Nanobody substitutions against a Xanthocytophaga thioredoxin family protein

Target, a thioredoxin family protein from Xanthocytophaga: MKKISELDFSNEVIQTDGLQIVHFYNPYSSHSNDTDMILEELYKTHNDVNFFKINLLHCGMLCDRYGISLPCVLVFENGVLQDLLQDVITKDTLVTKLTSLLSSN

Starting nanobody, numbered sequentially along the chain: QVQLQESGGGLVQAGGSLKLSCTASGLIFSDYTMGWFRQIARKKREFVASITGIGGITNYLDSVKGRFIISRDDAKNTLYLQMNSLKPEDTAVYYCAATRLQFILRNESLFEYWGQGTQVTVSS

Structure prediction before any mutation:
């Protein structure tokens, strides 16, 4: 799963067609680590989806600009934010979201 | 306390026009993406249009594109929806909504604040 900085977000996520999943993670959070493990598993089985991670502690300007303040997973399709997932994120929740978005195309 | 108040709804004949307004208080208006949603009787609330606070980027439901125009006046803390070429299927309660997320988005669960709604009725 590709680590990107706040400087790369617009080009890699917003201006890129297709489906992008972005994990804003806190490296000191067990919930973020659990979510990262799930996303790495999904990354290996979904080559038509782009997976990115951004360190929440190092994205102050991006987070302020876009209204992001807590660890979360954002789901983008063709520059449109489809969903924001936070708190306890399960594999079933992520699989359901991906299946729904991929089948609607 | 954040408050959103819609106005400008009413009864109009098919092919007619209405302009909805939504005034906001208790927030810094330019920090918010604003949206219009509508609830048709016995159906789920559906997205109509949104406009970002940064850059003023608009997005529309396909069936209203070209007929409806979303705009905002940040100096007046007011969101607008100009509705032209109205059809009976546009009959709904229209809701104003706001979110801190500065993205193009359609999902109602991402909107934090909601108005009470204004009825629009389009007669055939």
């Amino acid at each position: 799963m590709k680590k990107i900085s706040e400087l790369d977000f617009s080009n890699e996520v917003i201006q890129t067609d297709g489906l992008q999943i972005v994990h804003f993670y806190n490296p000191y959070s067990s919930h973020s680590n659990d979510t990262d493990m799930i996303l790495e598993e999904l990354y290996k089985t979904h080559n038509d989806v782009n997976f990115f991670k951004i360190n929440l502690l190092h994205c102050g300007m991006l987070c302020d600009r876009y209204g992001i303040s807590l660890p979360c997973v954002l789901v983008f399709e063709n520059g449109v934010l489809q969903d924001l997932l936070q708190d306890v994120i399960t594999k079933d929740t992520l699989v359901t979201k991906l299946t729904s978005l991929l089948s609607s195309n | 306390q954040v408050q959103l108040q819609e106005s400008g709804g009413g009864l109009v004949q098919a092919g007619g026009s209405l302009k909805l307004s939504c005034t906001a208080s208790g927030l810094i208006f330019s920090d918010y993406t604003m949206g219009w949603f509508r609830q048709i009787a016995r159906k789920k609330r559906e997205f109509v249009a949104s406009i970002t606070g940064i850059g003023g980027i608009t997005n529309y439901l396909d069936s209203v594109k070209g007929r409806f125009i979303i705009s905002r006046d940040d100096a007046k803390n007011t969101l607008y929806l100009q509705m032209n070429s109205l059809k009976p299927e546009d009959t709904a309660v229209y809701y104003c909504a706001a979110t801190r997320l500065q993205f193009i988005l359609r999902n109602e669960s991402l909107f934090e604040y909601w108005g009470q709604g204004t009825q629009v009725t389009v007669s055939s």

Every structure and outcome here comes from computer prediction, and no binding was measured.

The nanobody's Gly56, in CDR2, has no steady contact with the target. What does Gly56Arg do?

Prediction: The variant ranks about the same, so the starting design remains the running best. Arginine makes no steady contact either, which may explain why its added charge matters little.

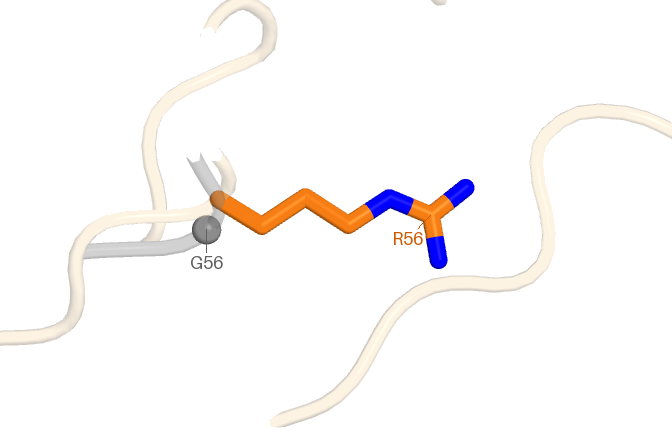
Gly56Arg, with the old side chain gray and the new one orange; target residues, blue in these close-ups, are too distant to appear here. Here and below, any dashes link polar atoms that lie close in one sampled model; a bond that most other predictions lack is treated as absent in the text.

Ile54 in CDR2 rests against the target's Arg65, and Leu101 in CDR3 against its Leu84. How do Ile54Phe and Leu101Arg fare together?

Prediction: Binding is predicted to be far weaker, and the nanobody cannot be placed reliably. A charge beside the target's nonpolar Leu84 may be costly, but the larger ring at 54 could also be responsible.

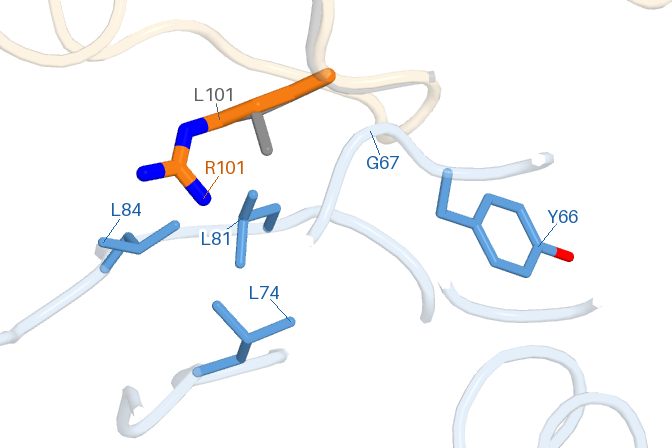
Leu101Arg overlaid on the earlier pose, with target Tyr66, Leu81 and Leu84.

Neither Ile57 in CDR2 nor Ser109 in CDR3 touches the target consistently. What follows from Ile57Arg with Ser109Arg?

Prediction: This variant ranks higher and becomes the running best. Arg57 only grazes the target's Ile14, and Arg109 has no steady partner, so the contacts do not explain the gain.

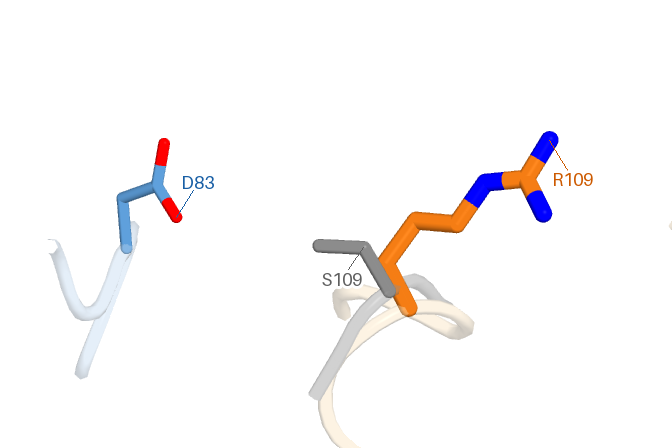
Ser109Arg with target Asp83.

Leu101 lies against the target's Leu84, while Asn107 in CDR3 hydrogen-bonds to the backbone of its Gln82. What is the effect of Leu101Met with Asn107Glu?

Prediction: The pair ranks far lower, with no dependable binding geometry. Glutamate lacks asparagine's side-chain hydrogen-bond donor, and methionine is more flexible than leucine; either difference could matter.

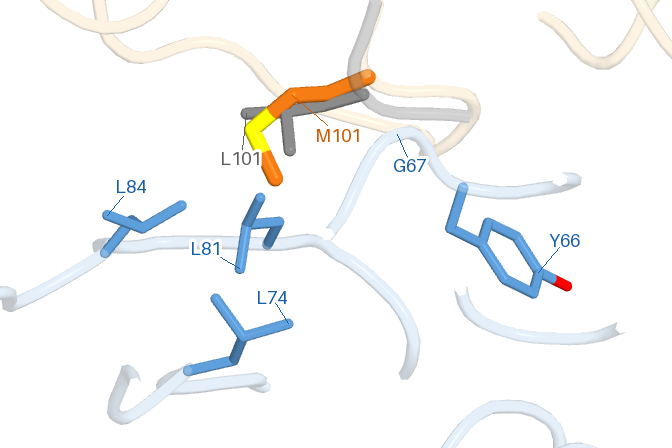
Leu101Met with target Tyr66, Leu81 and Leu84.

Phe103 in CDR3 sits among the target's Phe9, Ile14, Tyr66, Ile68, Leu74, Phe76 and Leu81. What happens with Phe103Leu?

Prediction: This substitution alone makes predicted binding far weaker and leaves the pose uncertain. Leucine is still hydrophobic, so the pocket probably needs the reach and flat shape of the ring as well as its nonpolar character.

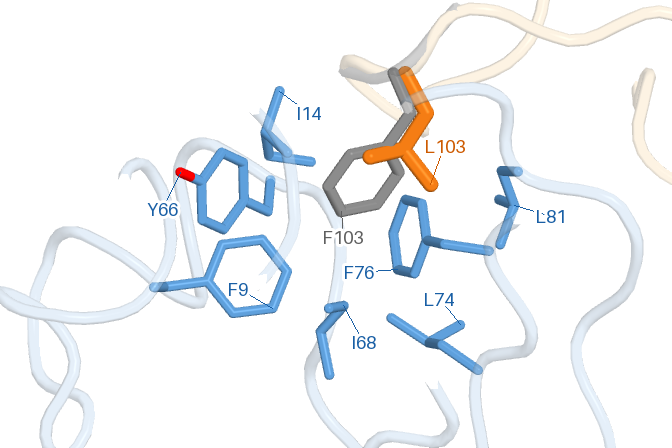
Phe103Leu overlaid on the earlier pose, with target Phe9, Ile14, Tyr66, Ile68, Leu74, Phe76 and Leu81.

In the running best, CDR3's Leu105 leans on the target's Leu81. How does Leu105Pro compare?

Prediction: It ranks far lower, and no convincing complex emerges. Proline restricts the backbone and offers less nonpolar surface, which may both distort the loop and weaken the packing on the target's Leu81.

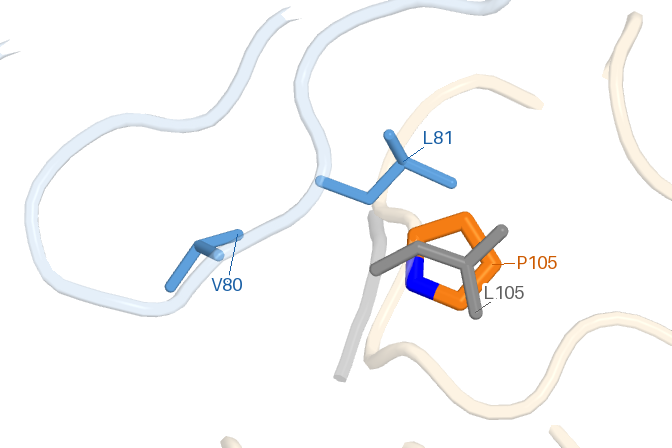
Leu105Pro overlaid on the earlier pose, with target Val80 and Leu81.

Ile104 in CDR3 touches the target's Val80 and forms a backbone-to-backbone hydrogen bond with its Leu81. Leu105 also meets that leucine, and Asn107 bonds to the target's Gln82 backbone. What do Ile104Leu, Leu105Val and Asn107Tyr do together?

Prediction: The result is far weaker predicted binding, without a reliable pose. Replacing a compact amide with a bulky ring at 107 is the most drastic change and a plausible cause, though it is not tested separately.

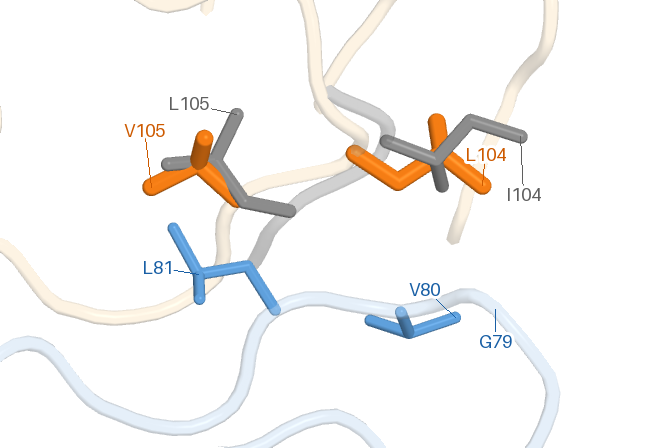
Ile104Leu and Leu105Val with target Gly79, Val80 and Leu81.

In CDR3, Arg100 brushes the target's Asp64, Tyr66 and Gly67, and Leu101 meets its Leu84. Gln102 lies against the target's Arg65 and Tyr66, bonding backbone to backbone with the latter. How does the combination of Arg100His, Leu101Tyr and Gln102Ser rank?

Prediction: It ranks far lower, and its position on the target is unresolved. Serine could keep a backbone bond in principle, so lost side-chain packing or a reshaped loop may be the trouble.

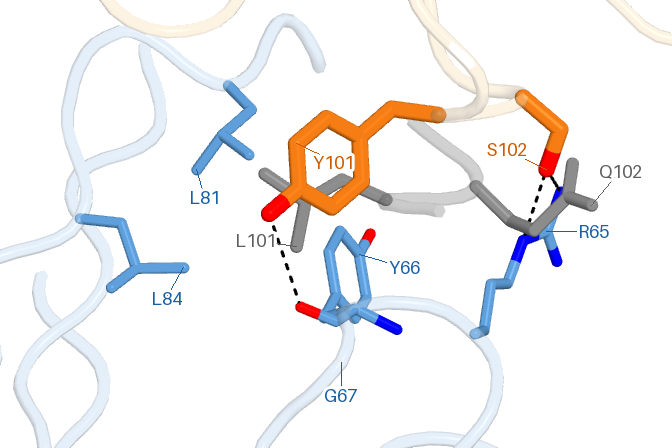
Leu101Tyr and Gln102Ser with target Arg65, Tyr66, Gly67, Leu81 and Leu84.

Leu101 contacts the target's Leu84, and Phe103 occupies the hydrophobic pocket. What comes of Leu101Val with Phe103Trp?

Prediction: Predicted binding is far weaker, with no trustworthy placement. Tryptophan may be too large for the pocket, or valine too short to reach the target's Leu84.

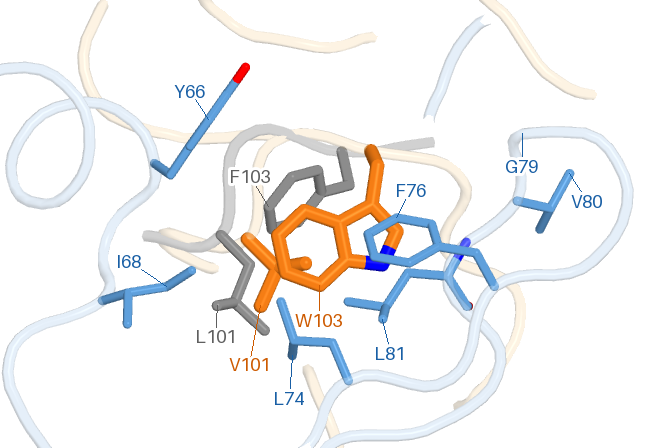
Phe103Trp and Leu101Val overlaid on the earlier pose, with target Tyr66, Ile68, Leu74, Phe76 and Leu81.

Thr58 in CDR2 has no steady contact, while Ile104 and Leu105 lie along the target's Val80 and Leu81. What do Thr58Ala, Ile104Leu and Leu105Ile do together?

Prediction: Predicted binding is stronger, and all three enter the running best. Ala58 has no steady partner, Leu104 and Ile105 keep their predecessors' contacts, and the nanobody's Arg106 now rests on the target's Val80. The loop may sit better against this strand, though no one substitution can be credited. Ile104Leu is evidently tolerated here, which points toward valine at 105 or tyrosine at 107 in its earlier combination.

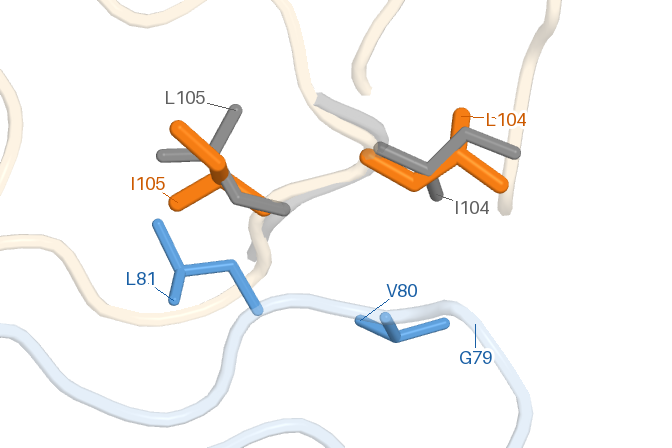
Ile104Leu and Leu105Ile with target Gly79, Val80 and Leu81.

Arg106 in CDR3 lies against the target's Val80. What does Arg106Trp change?

Prediction: The variant ranks far lower and has no well-defined pose. Arginine can lay its flexible chain against valine while keeping its charge in water, an arrangement that a broad, rigid ring probably cannot copy.

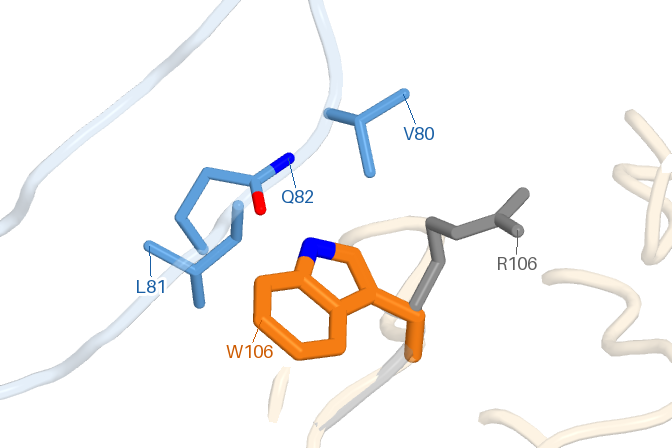
Arg106Trp overlaid on the earlier pose, with target Val80, Leu81 and Gln82.

Arg106 touches the target's Val80, and CDR3's Leu110 covers its Leu81, Asp83 and Leu84. How do Arg106Val and Leu110Gly fare?

Prediction: Together they give far weaker predicted binding. Val106 bonds backbone to backbone with the target's Leu81 and touches its Gln82, while Asn107 gains packing and a hydrogen bond with its Asp83. However, Gly110 has no steady contact, and both Ile54 and Gln102 lose the target's Arg65. The loop appears to shift, and the new bonds probably cannot repay the lost packing.

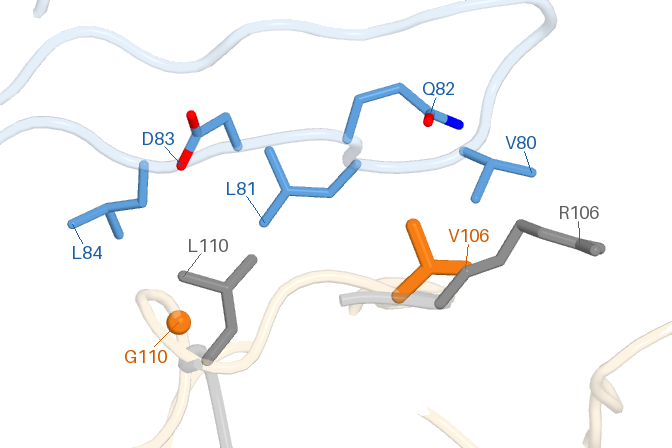
Arg106Val and Leu110Gly with target Val80, Leu81, Gln82, Asp83 and Leu84.

Leu101 meets the target's Leu84, and Leu104 lies along its Val80 and Leu81. In the running best, Arg109 forms a salt bridge with the target's Asp83 and a hydrogen bond to its Leu84 backbone. What follows from Leu101Gly, Leu104Ser and Arg109Glu?

Prediction: This variant ranks far lower, with no credible docked arrangement. It removes nonpolar side chains and puts a negative charge near the target's Asp83, and any of these changes could contribute.

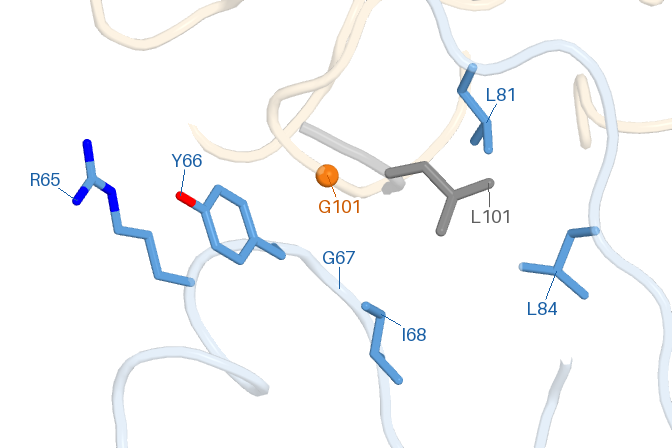
Leu101Gly overlaid on the earlier pose, with target Tyr66, Gly67, Leu81 and Leu84.

Gly55 in CDR2 makes no consistent contact with the target. What is the effect of Gly55Asp?

Prediction: The variant ranks higher and takes over as the running best. Asp55 has no steady contact itself, but neighbouring Ile54 now also reaches the target's Tyr66. The benefit may be indirect, with aspartate favouring a CDR2 shape that presents Ile54 better.

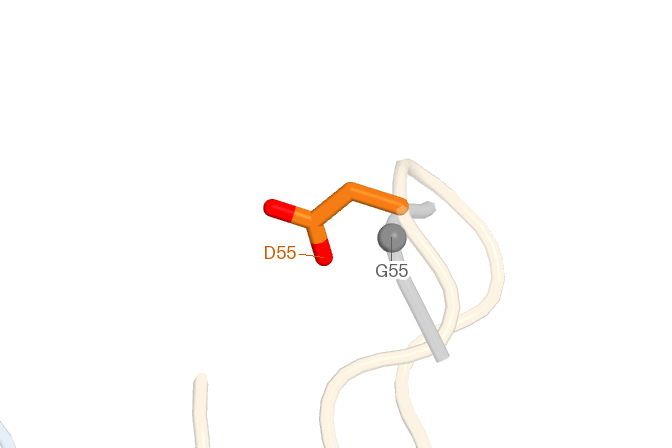
Gly55Asp, with no target residue near enough to be drawn.

Arg106 rests on the target's Val80, and Asn107 bonds to its Gln82 backbone. How does Arg106Gly with Asn107Ser compare?

Prediction: Binding is predicted to be weaker. Gly106 only skims the target's Val80 and Leu81, Ser107 scarcely reaches its Gln82, and Leu110 loses its Leu84. The shorter residues seem to loosen this end of the loop.

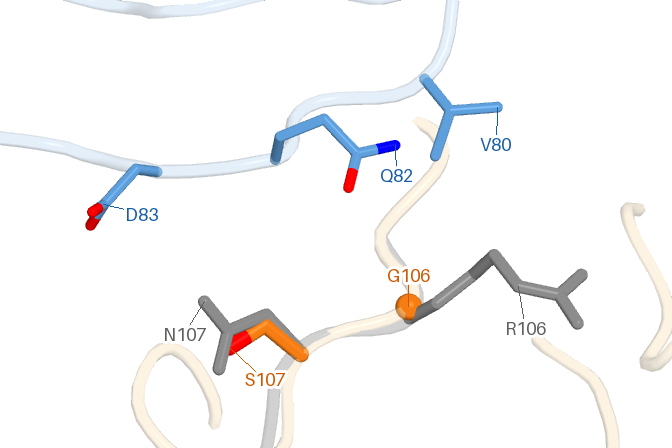
Arg106Gly and Asn107Ser with target Val80, Gln82 and Asp83.

Leu104 touches the target's Val80 and bonds backbone to backbone with its Leu81. What does Leu104Ile, a return to the starting residue, do?

Prediction: The ranking is essentially unchanged, and the running best keeps leucine. Isoleucine makes the same contacts, so either branching pattern seems to fit. This suggests that the earlier gain owed more to Thr58Ala, Leu105Ile or both.

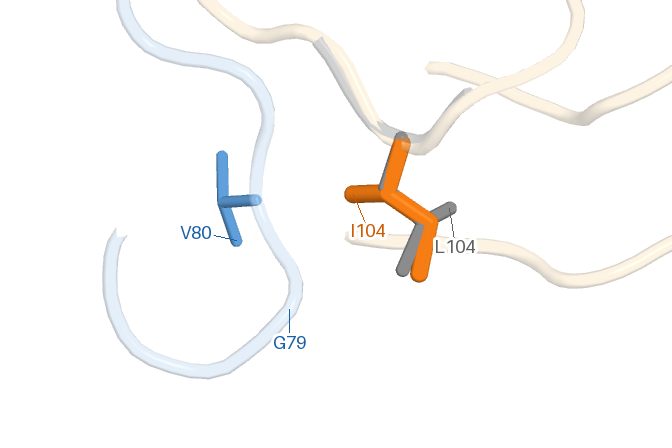
Leu104Ile with target Gly79 and Val80.

Ile54 lies against the target's Arg65 and Tyr66, and Leu110 against its Leu81, Asp83 and Leu84. What happens with Ile54Tyr and Leu110Tyr?

Prediction: The pair ranks lower. Tyr54 keeps only the target's Arg65. Tyr110 loses the target's Leu81 but touches its Asp83 and Leu84, hydrogen-bonding to the former and to the latter's backbone. Arg100 gains a bond to the target's Asp64 backbone, while Asn107 loses its bond to the target's Gln82. The added polar contacts apparently do not make up for the disturbed fit.

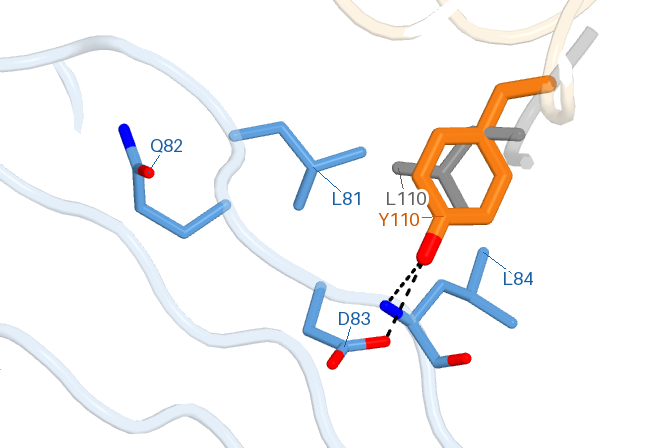
Leu110Tyr with target Leu81, Gln82, Asp83 and Leu84.

Ile54 meets the target's Arg65 and Tyr66, while Phe103 fills the pocket lined by its Phe9, Ile14 and their neighbours. How does Ile54Met with Phe103Leu rank?

Prediction: It ranks far lower. Met54 retains only the target's Arg65, and Leu103 reaches just its Tyr66 and Phe76. Since Phe103Leu was very costly alone, an underfilled pocket is probably the main cause.

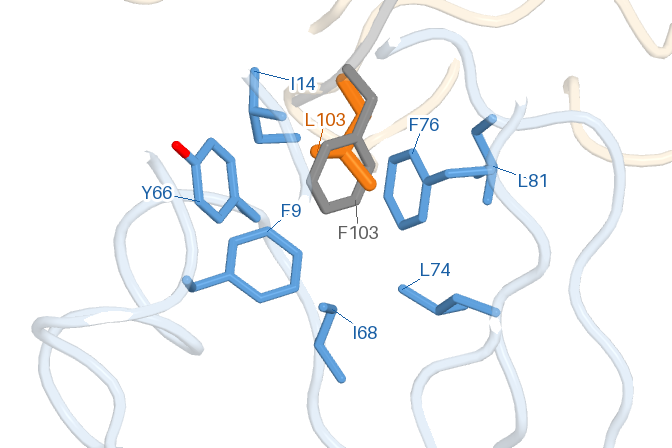
Phe103Leu with target Phe9, Ile14, Tyr66, Ile68, Leu74, Phe76 and Leu81.

Leu104 sits on the target's Val80, with its backbone bonded to that of the target's Leu81. What does Leu104Phe do?

Prediction: Predicted binding is weaker. Phe104 keeps both interactions, but Ile54 loses the target's Tyr66. Unlike the similarly sized leucine and isoleucine, the larger ring may nudge the nanobody out of position.

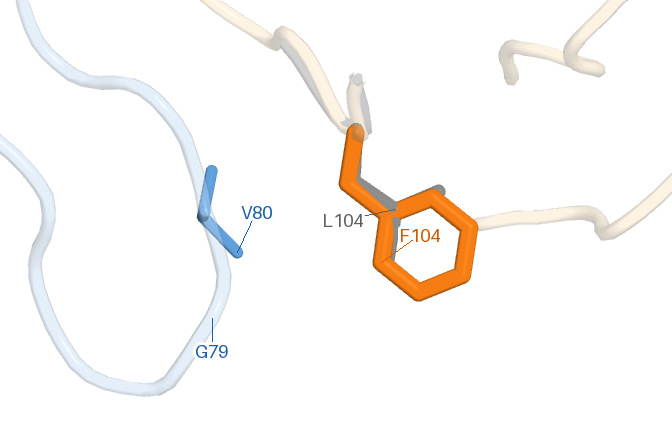
Leu104Phe with target Gly79 and Val80.

The best design overall carries Gly55Asp, Ile57Arg, Thr58Ala, Ile104Leu, Leu105Ile and Ser109Arg. It ranks far higher than the start, and its interface is predicted with confidence.

Final nanobody: QVQLQESGGGLVQAGGSLKLSCTASGLIFSDYTMGWFRQIARKKREFVASITGIDGRANYLDSVKGRFIISRDDAKNTLYLQMNSLKPEDTAVYYCAATRLQFLIRNERLFEYWGQGTQVTVSS

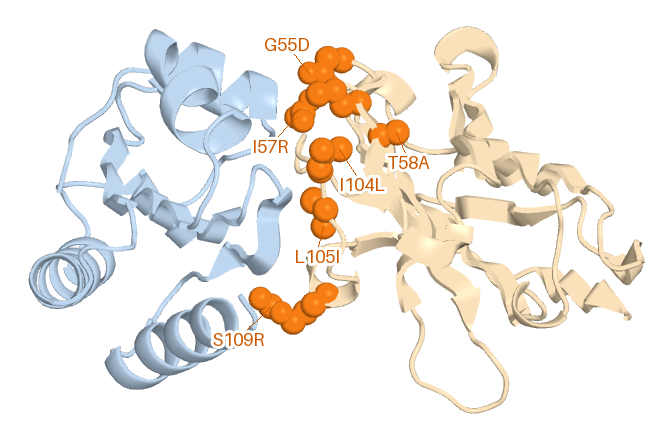
The final complex, with the target pale blue, the nanobody pale orange and side chains that differ from the start as orange spheres.

The predictions favor a binder whose CDR3 places phenylalanine at 103 in the target's pocket of Phe9, Ile14, Tyr66, Ile68, Leu74, Phe76 and Leu81. Backbone hydrogen bonds flank it, from Gln102 to the target's Tyr66 and from residue 104 to its Leu81. Along the target's strand from Val80 to Leu84, they favor medium-sized aliphatic side chains: leucine at 101 and 110, and leucine or isoleucine at 104 and 105. Arg106 lies on the target's Val80, Asn107 bonds to its Gln82 backbone, and Arg109 pairs with its Asp83. In CDR2, Ile54 covers the target's Arg65 and Tyr66, apparently helped by Asp55.

The clearest things to avoid, by these predictions, are leucine at 103, proline at 105, tryptophan at 106 and, less severely, phenylalanine at 104. The preferences at 54, 101, 102, 107, 109 and 110 are less certain, because those positions change only in combination with others. Added hydrogen bonds do not rescue the variants that give up nonpolar packing.